Client: The target is a fibronectin type-III domain-containing protein from Actinomycetota: MLVPPTKPTVALTKSRATISWQFPVGATTPSAFVIERKSGNAWVTVGEVAADKRTFATTVRALGGSAGKSVTVRVVATLGDQRAESPSTTARVPRR

The starting nanobody, numbered sequentially, is: QVQLVESGGGLVQAGGSLRLSCTASGRTSSLASVAWFRQAPGKERDRVSAILWNIDNTWYHDSVKGRFTISRDNAKNTVYLQMNSLKPEDTAVYYCAATTRSGATSASQYQYWGQGTQVTVSS

Folding the sequences together gives this model.
């Protein structure tokens, strides 16, 4: 059974974003991690990385963010048609 | 609404290289991702590599990582798969597939498919 990644951490500057997560040792290995951002009531993919990765670098703009606004992200483990979604994390983009 | 045409398959010796091309036409602006799948006789269609259509992000199956490279030429609406260090186990029909759906990772989630191109790797 595929287990979810941990709640991600999000490090933001005005323009850059790094999303980091963990995955339990000994759990079923996923085929990939998919990074999603919340857009309204939907989730939109912003990246897909190999199963050995625990970080994803992108831009504030790719996350739908701008100065002083919040972005919400999650990390999803995938294997075939199975998905296991982390808790979401909301972070605020720095002003200035 | 989207048509995909593959080319570049053929017969090659083990250790050799091939470059597959997939040209997309039609309503390509709505695509989210393009992937290469392969299917060997008696096996399921497996995703080999994927690239997001509008974001510079790629994914590789562990069995091809380091040997295959997916890339995109946006001016030509074309996705390439450069296959190096080919092994007999890479022998399969290779399919280009595309989807407008976010987060697609399995064959059932891809909407548009090419006709396939045979890759045969001899010992």
């Amino acid at each position: 059974m595929l287990v979810p990644p941990t709640k991600p951490t999000v490090a933001l500057t005005k323009s850059r974003a790094t999303i980091s997560w963990q995955f339990p040792v000994g759990a079923t290995t996923p085929s990939a991690f998919v990074i999603e951002r919340k857009s309204g009531n939907a989730w939109v993919t912003v990246g897909e990385v190999a199963a050995d990765k625990r970080t994803f670098a992108t831009t504030v703009r790719a996350l739908g963010g701008s100065a002083g606004k919040s972005v919400t992200v999650r990390v999803v483990a995938t294997l075939g048609d199975q998905r296991a979604e982390s808790p979401s994390t909301t972070a605020r983009v720095p002003r200035r | 609404q989207v048509q995909l045409v593959e080319s570049g398959g053929g017969l090659v010796q083990a250790g050799g290289s091939l470059r597959l091309s997939c040209t997309a036409s039609g309503r390509t602006s709505s695509l989210a991702s393009v992937a290469w799948f392969r299917q060997a006789p008696g096996k399921e269609r497996d995703r080999v590599s994927a690239i997001l259509w509008n974001i510079d992000n790629t994914w590789y199956h562990d069995s091809v990582k380091g040997r295959f490279t997916i890339s995109r030429d946006n001016a030509k609406n074309t996705v390439y798969l450069q296959m190096n260090s080919l092994k007999p186990e890479d022998t399969a029909v290779y399919y280009c597939a595309a989807t407008t759906r976010s987060g697609a990772t399995s064959a059932s989630q891809y909407q548009y498919w090419g006709q396939g191109t045979q890759v045969t790797v001899s010992s």

Consultant: All structures and binding effects discussed here are predicted, not measured.

Client: How does the first trial, T58→V + S106→K in the binder, fare?

Consultant: T58 in CDR2 grazes target E48, while S106 in CDR3 rests on target G80 and hydrogen-bonds to D81. The pair is computed to be unfavorable. No reliable complex emerges, and neither mutation can be blamed alone.

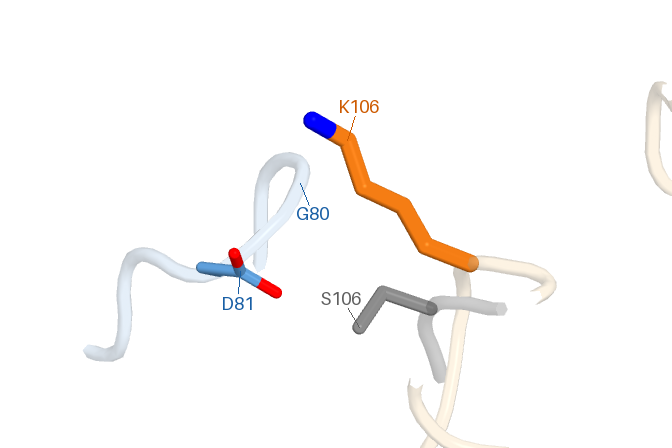
S106→K near target G80 and D81, with the old side chain gray, the new one orange and target residues blue. Throughout, dashed lines are the polar contacts of just the one model drawn; the text follows the consensus of the predictions, so the two can differ.

Client: What about L52→T?

Consultant: L52 in CDR2 packs against target T45. The mutation is computed to be unfavorable, leaving the binder's placement uncertain. Threonine may be too short and polar to replace leucine's packing.

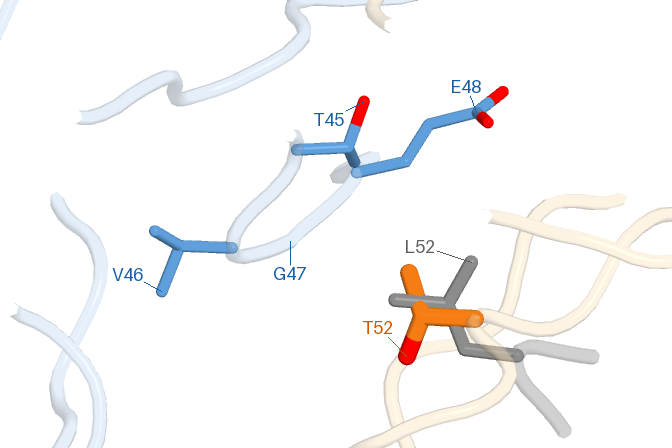
L52→T beside target T45 through E48.

Client: And N57→Y?

Consultant: N57 in CDR2 lies against target G47 and E48, hydrogen-bonding to E48's backbone. Tyrosine is computed to be unfavorable, with no dependable docking. Its ring probably cannot reproduce the small amide's bond to that strand.

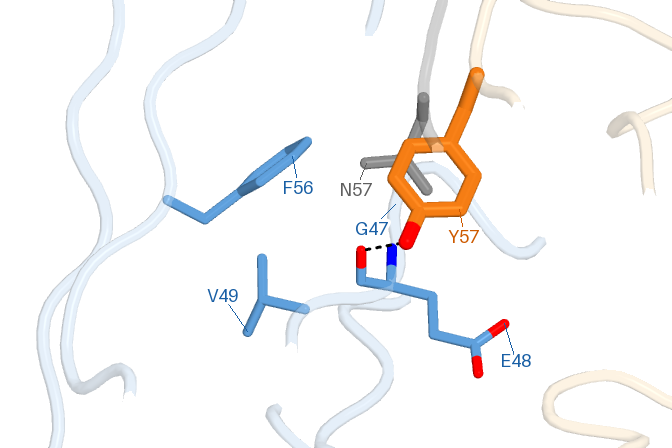
N57→Y near target G47, E48, V49 and F56.

Client: What does S108→T do?

Consultant: S108 in CDR3 hydrogen-bonds to target D81. The swap is computed to be about neutral and is not kept. Threonine makes the same bond, so its extra methyl apparently adds little.

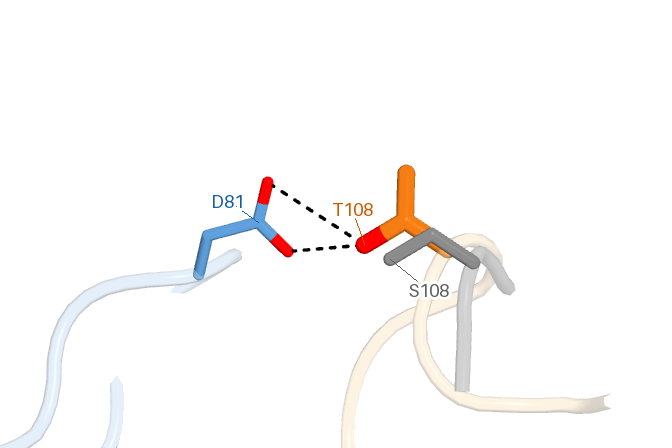
S108→T beside target D81.

Client: How about W59→L?

Consultant: W59 in CDR2 rests on target A32 and E48. Leucine is computed to be unfavorable. The binder has no clear placement, perhaps because leucine cannot cover the surface that the broad indole does.

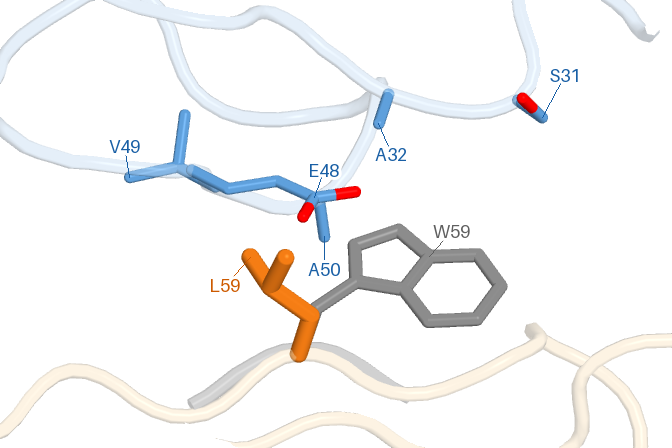
W59→L overlaid on the earlier pose, near target S31, A32 and E48.

Client: And S108→F?

Consultant: This replaces the serine bonded to target D81, and it is computed to be unfavorable. No trustworthy complex results. Since threonine is tolerated, the likely trouble is the missing hydroxyl or the ring's bulk.

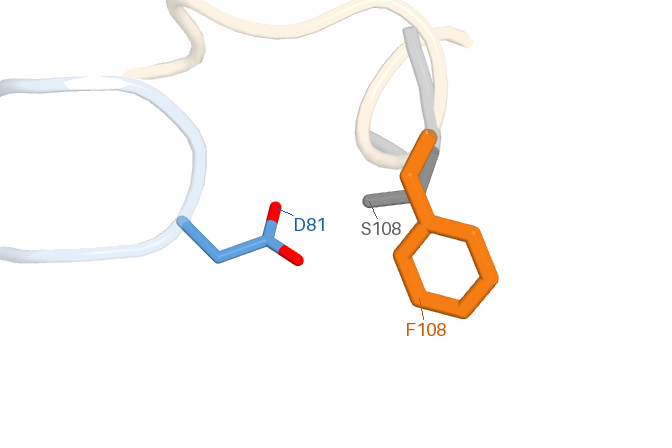
S108→F beside target D81.

Client: What happens with T105→E?

Consultant: T105 in CDR3 sits against target T78. Glutamate is computed to be unfavorable, and its contacts are unresolved. A long acidic side chain may fit poorly here, especially with target E48 nearby.

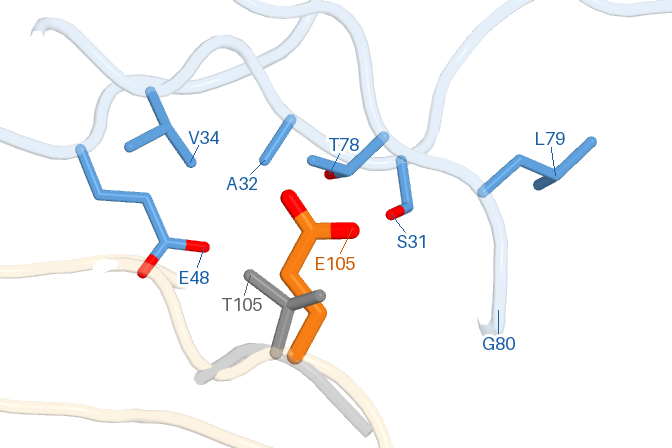
T105→E overlaid on the earlier pose, near target E48, T78 and G80.

Client: And S102→E?

Consultant: S102 in CDR3 hydrogen-bonds to both the side chain and backbone of target T45. This trial is computed to be unfavorable, without a settled binding mode. Glutamate probably overshoots, and it cannot donate a hydrogen bond as serine's hydroxyl does.

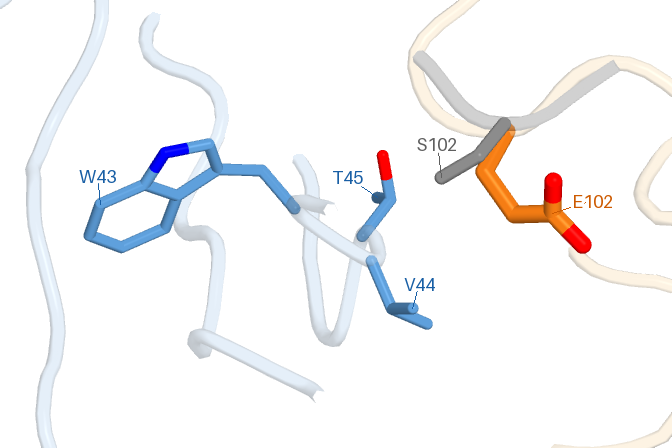
S102→E overlaid on the earlier pose, beside target W43, V44 and T45.

Client: What about S102→W + S108→K?

Consultant: These serines bond to target T45 and D81, respectively. Replacing both is computed to be unfavorable, and the arrangement becomes uncertain. Losing the short hydroxyl side chains may outweigh any attraction between lysine and D81, though the effects cannot be separated.

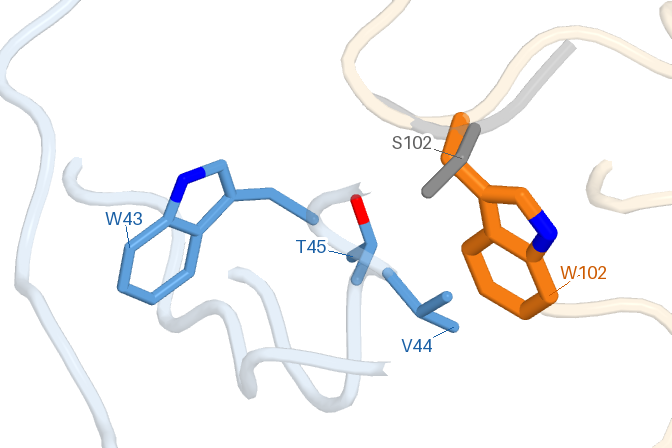
S102→W overlaid on the earlier pose, beside target W43, V44 and T45.

Client: How does G103→S + S106→G do?

Consultant: In CDR3, G103 bonds through its backbone to target T45, while S106 touches target G80 and bonds to D81. The combination is computed to be favorable and becomes the current lead.

S103 keeps the backbone bond and adds side-chain hydrogen bonds to target E36, T45 and R83. G106 gives up D81 but forms a backbone-to-backbone bond with target G80, and binder T105 also gains a bond to G80's backbone. A hydroxyl can both donate and accept, which plausibly suits an acidic and a basic neighbor, while glycine may let CDR3 approach the target loop more closely. Neither mutation can take sole credit.

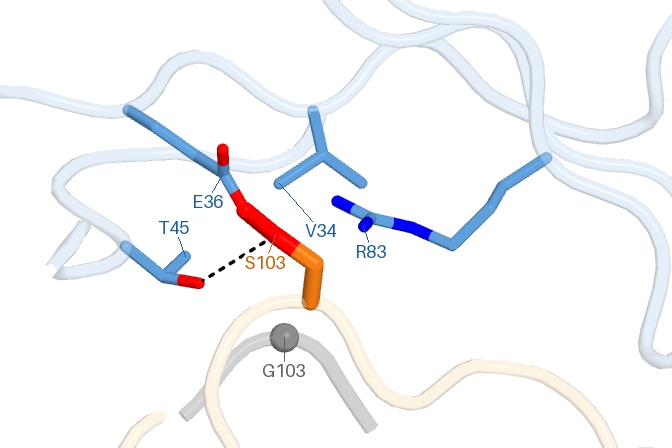
G103→S among target V34, E36, T45 and R83.

Client: What does T105→S do to the current lead?

Consultant: T105 now packs against target T78 and bonds to G80's backbone. Serine is computed to be favorable and is carried forward. Both contacts persist. Elsewhere, binder Q109 gains a bond to target D81's backbone, and binder I55 regains contact with target V46. Binder S103 picks up packing on target V34 but loses its side-chain bond to T45. Removing a methyl may let the surrounding interface settle.

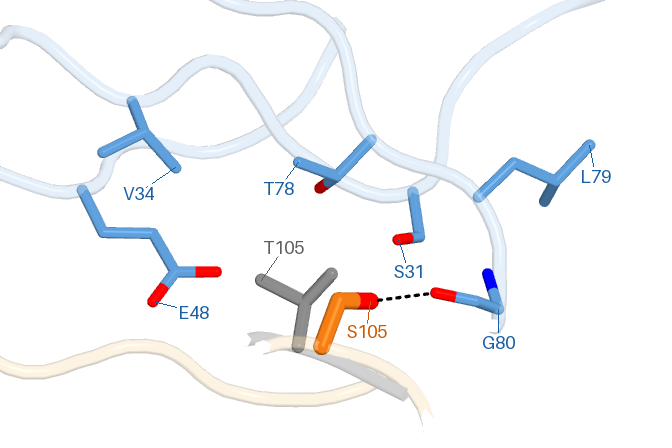
T105→S near target V34, T78, L79 and G80.

Client: And W59→K + S102→H?

Consultant: In the current lead, W59 covers target S31, A32 and E48 and bonds to S31's backbone. S102 touches target V44 and bonds to E36 and T45, including T45's backbone. The pair is computed to be strongly unfavorable, with no credible docking. It probably disturbs both aromatic packing and a compact polar network, in unknown proportions.

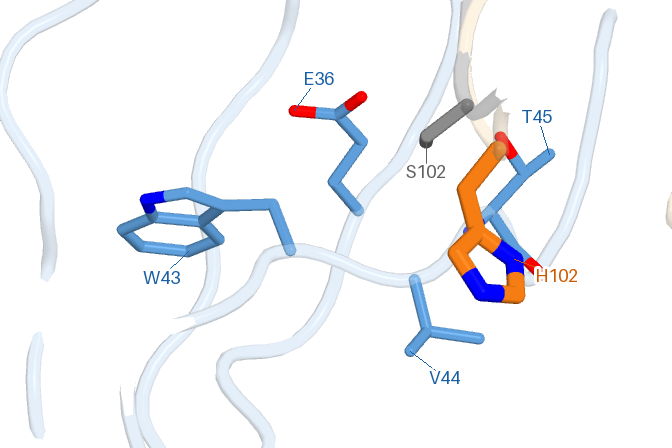
S102→H overlaid on the earlier pose, near target E36, W43, V44 and T45.

Client: What about N57→S + G106→P?

Consultant: N57 lies on target G47 and E48 and bonds to E48's backbone, while G106 pairs with target G80's backbone. Together the mutations are computed to be highly unfavorable, and the complex is poorly defined. Serine may fall short of the strand, while proline restricts the backbone and lacks an amide hydrogen. Either could be responsible.

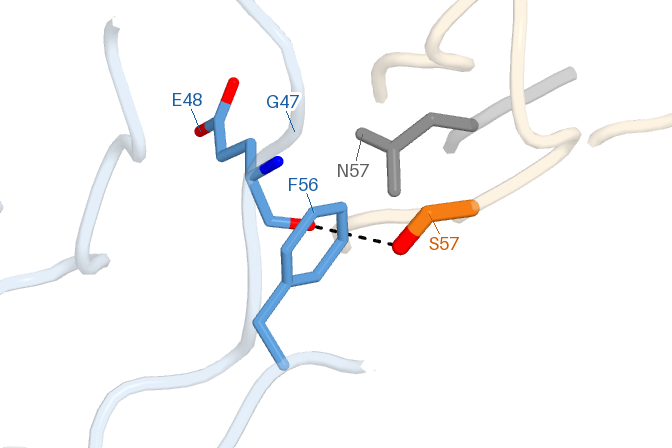
N57→S near target G47, E48 and F56.

Client: And L52→Y + N57→V?

Consultant: L52 contacts target T45, and N57 holds the strand at target G47 and E48. This trial is computed to be unfavorable by a wide margin, giving no reliable placement. Tyrosine may crowd the strand, and valine's side chain cannot hydrogen-bond, but neither effect is isolated.

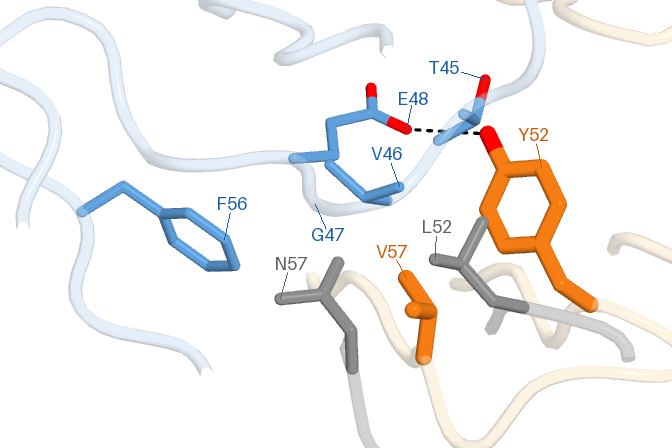
L52→Y + N57→V near target T45 through E48 and F56.

Client: How does T58→S fare?

Consultant: T58 only brushes target E48. Serine is computed to be favorable and joins the current lead. It touches E48 just as lightly, so the contacts do not explain the gain.

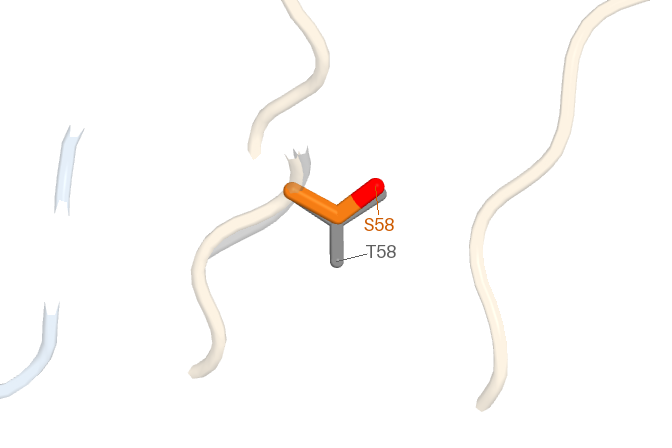
T58→S, with no target residue close enough to be drawn.

Client: What about L52→F?

Consultant: L52 still rests against target T45. Phenylalanine is computed to be strongly unfavorable, with no convincing complex. Given the threonine and tyrosine trials, this spot seems to need leucine's size and shape as well as its hydrophobicity.

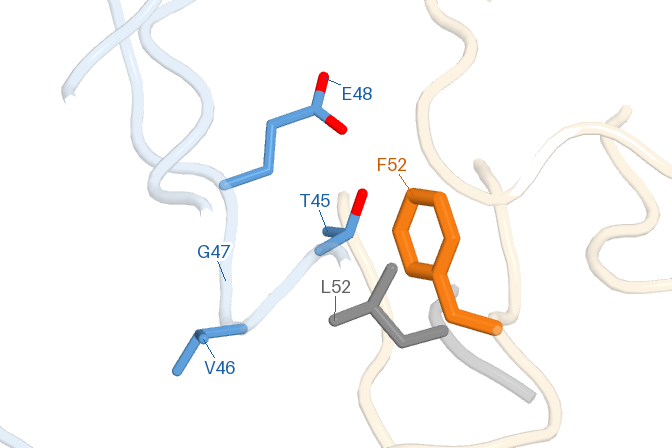
L52→F beside target T45 through E48.

Client: And S105→V?

Consultant: S105 touches target T78 and bonds to G80's backbone. The mutation is computed to be very unfavorable, leaving the docking uncertain. Valine restores threonine's branching without its hydroxyl. Alongside the glutamate result, that suggests a tight site suited to a small hydrogen-bond donor.

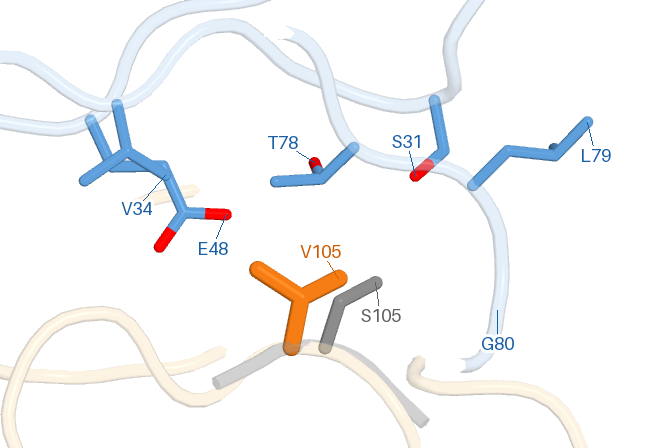
S105→V near target V34, T78, L79 and G80.

Client: What does I55→Y do?

Consultant: I55 in CDR2 packs against target V46. Tyrosine is computed to be sharply unfavorable, and no dependable arrangement emerges. Its large, polar-tipped ring may not fit this compact aliphatic contact.

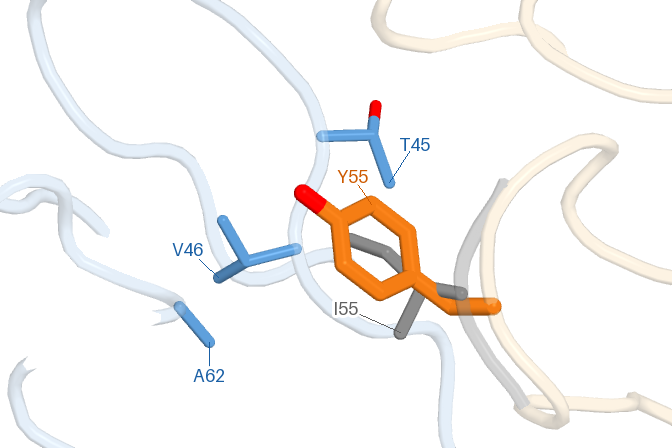
I55→Y overlaid on the earlier pose, near target T45, V46 and A62.

Client: Which design is best overall?

Consultant: The one carrying T58→S + G103→S + T105→S + S106→G. It is computed to be far more favorable than the start, and its interface is confidently predicted.

Its sequence is: QVQLVESGGGLVQAGGSLRLSCTASGRTSSLASVAWFRQAPGKERDRVSAILWNIDNSWYHDSVKGRFTISRDNAKNTVYLQMNSLKPEDTAVYYCAATTRSSASGASQYQYWGQGTQVTVSS

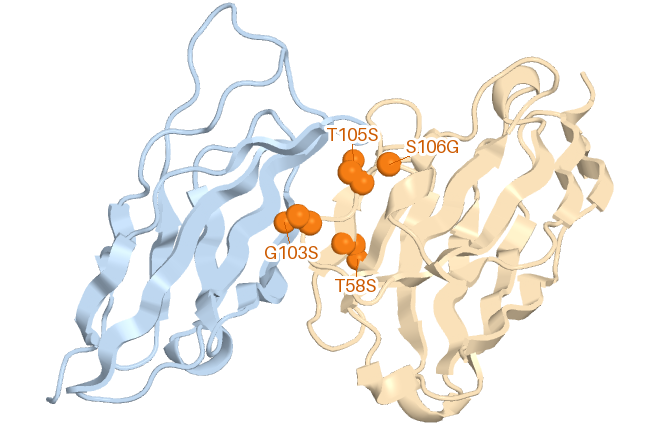
The final complex, with the target pale blue, the binder pale orange and side chains that differ from the start as orange spheres.

Client: What does this target want from a binder?

Consultant: The predictions favor closely fitted packing from CDR2: medium-sized aliphatic L52 and I55 on target T45 and V46, N57's amide on target E48's backbone, and W59's broad ring over target S31, A32 and E48. The binder's framework R47, never varied here, adds a salt bridge to E48. Serine is preferred at binder position 58, for unclear reasons.

In CDR3, they favor small residues that hydrogen-bond at close range. S102 and S103 engage target E36 and T45, with S103 also reaching R83. S105 rests on target T78 and, with G106, bonds to target G80's backbone. A hydroxyl at binder position 108 meets target D81, whose backbone bonds to binder Q109.

They disfavor aromatic rings at binder positions 52, 55, 57 and 108, glutamate at 102 or 105, branching at 105, and smaller replacements for L52 or W59.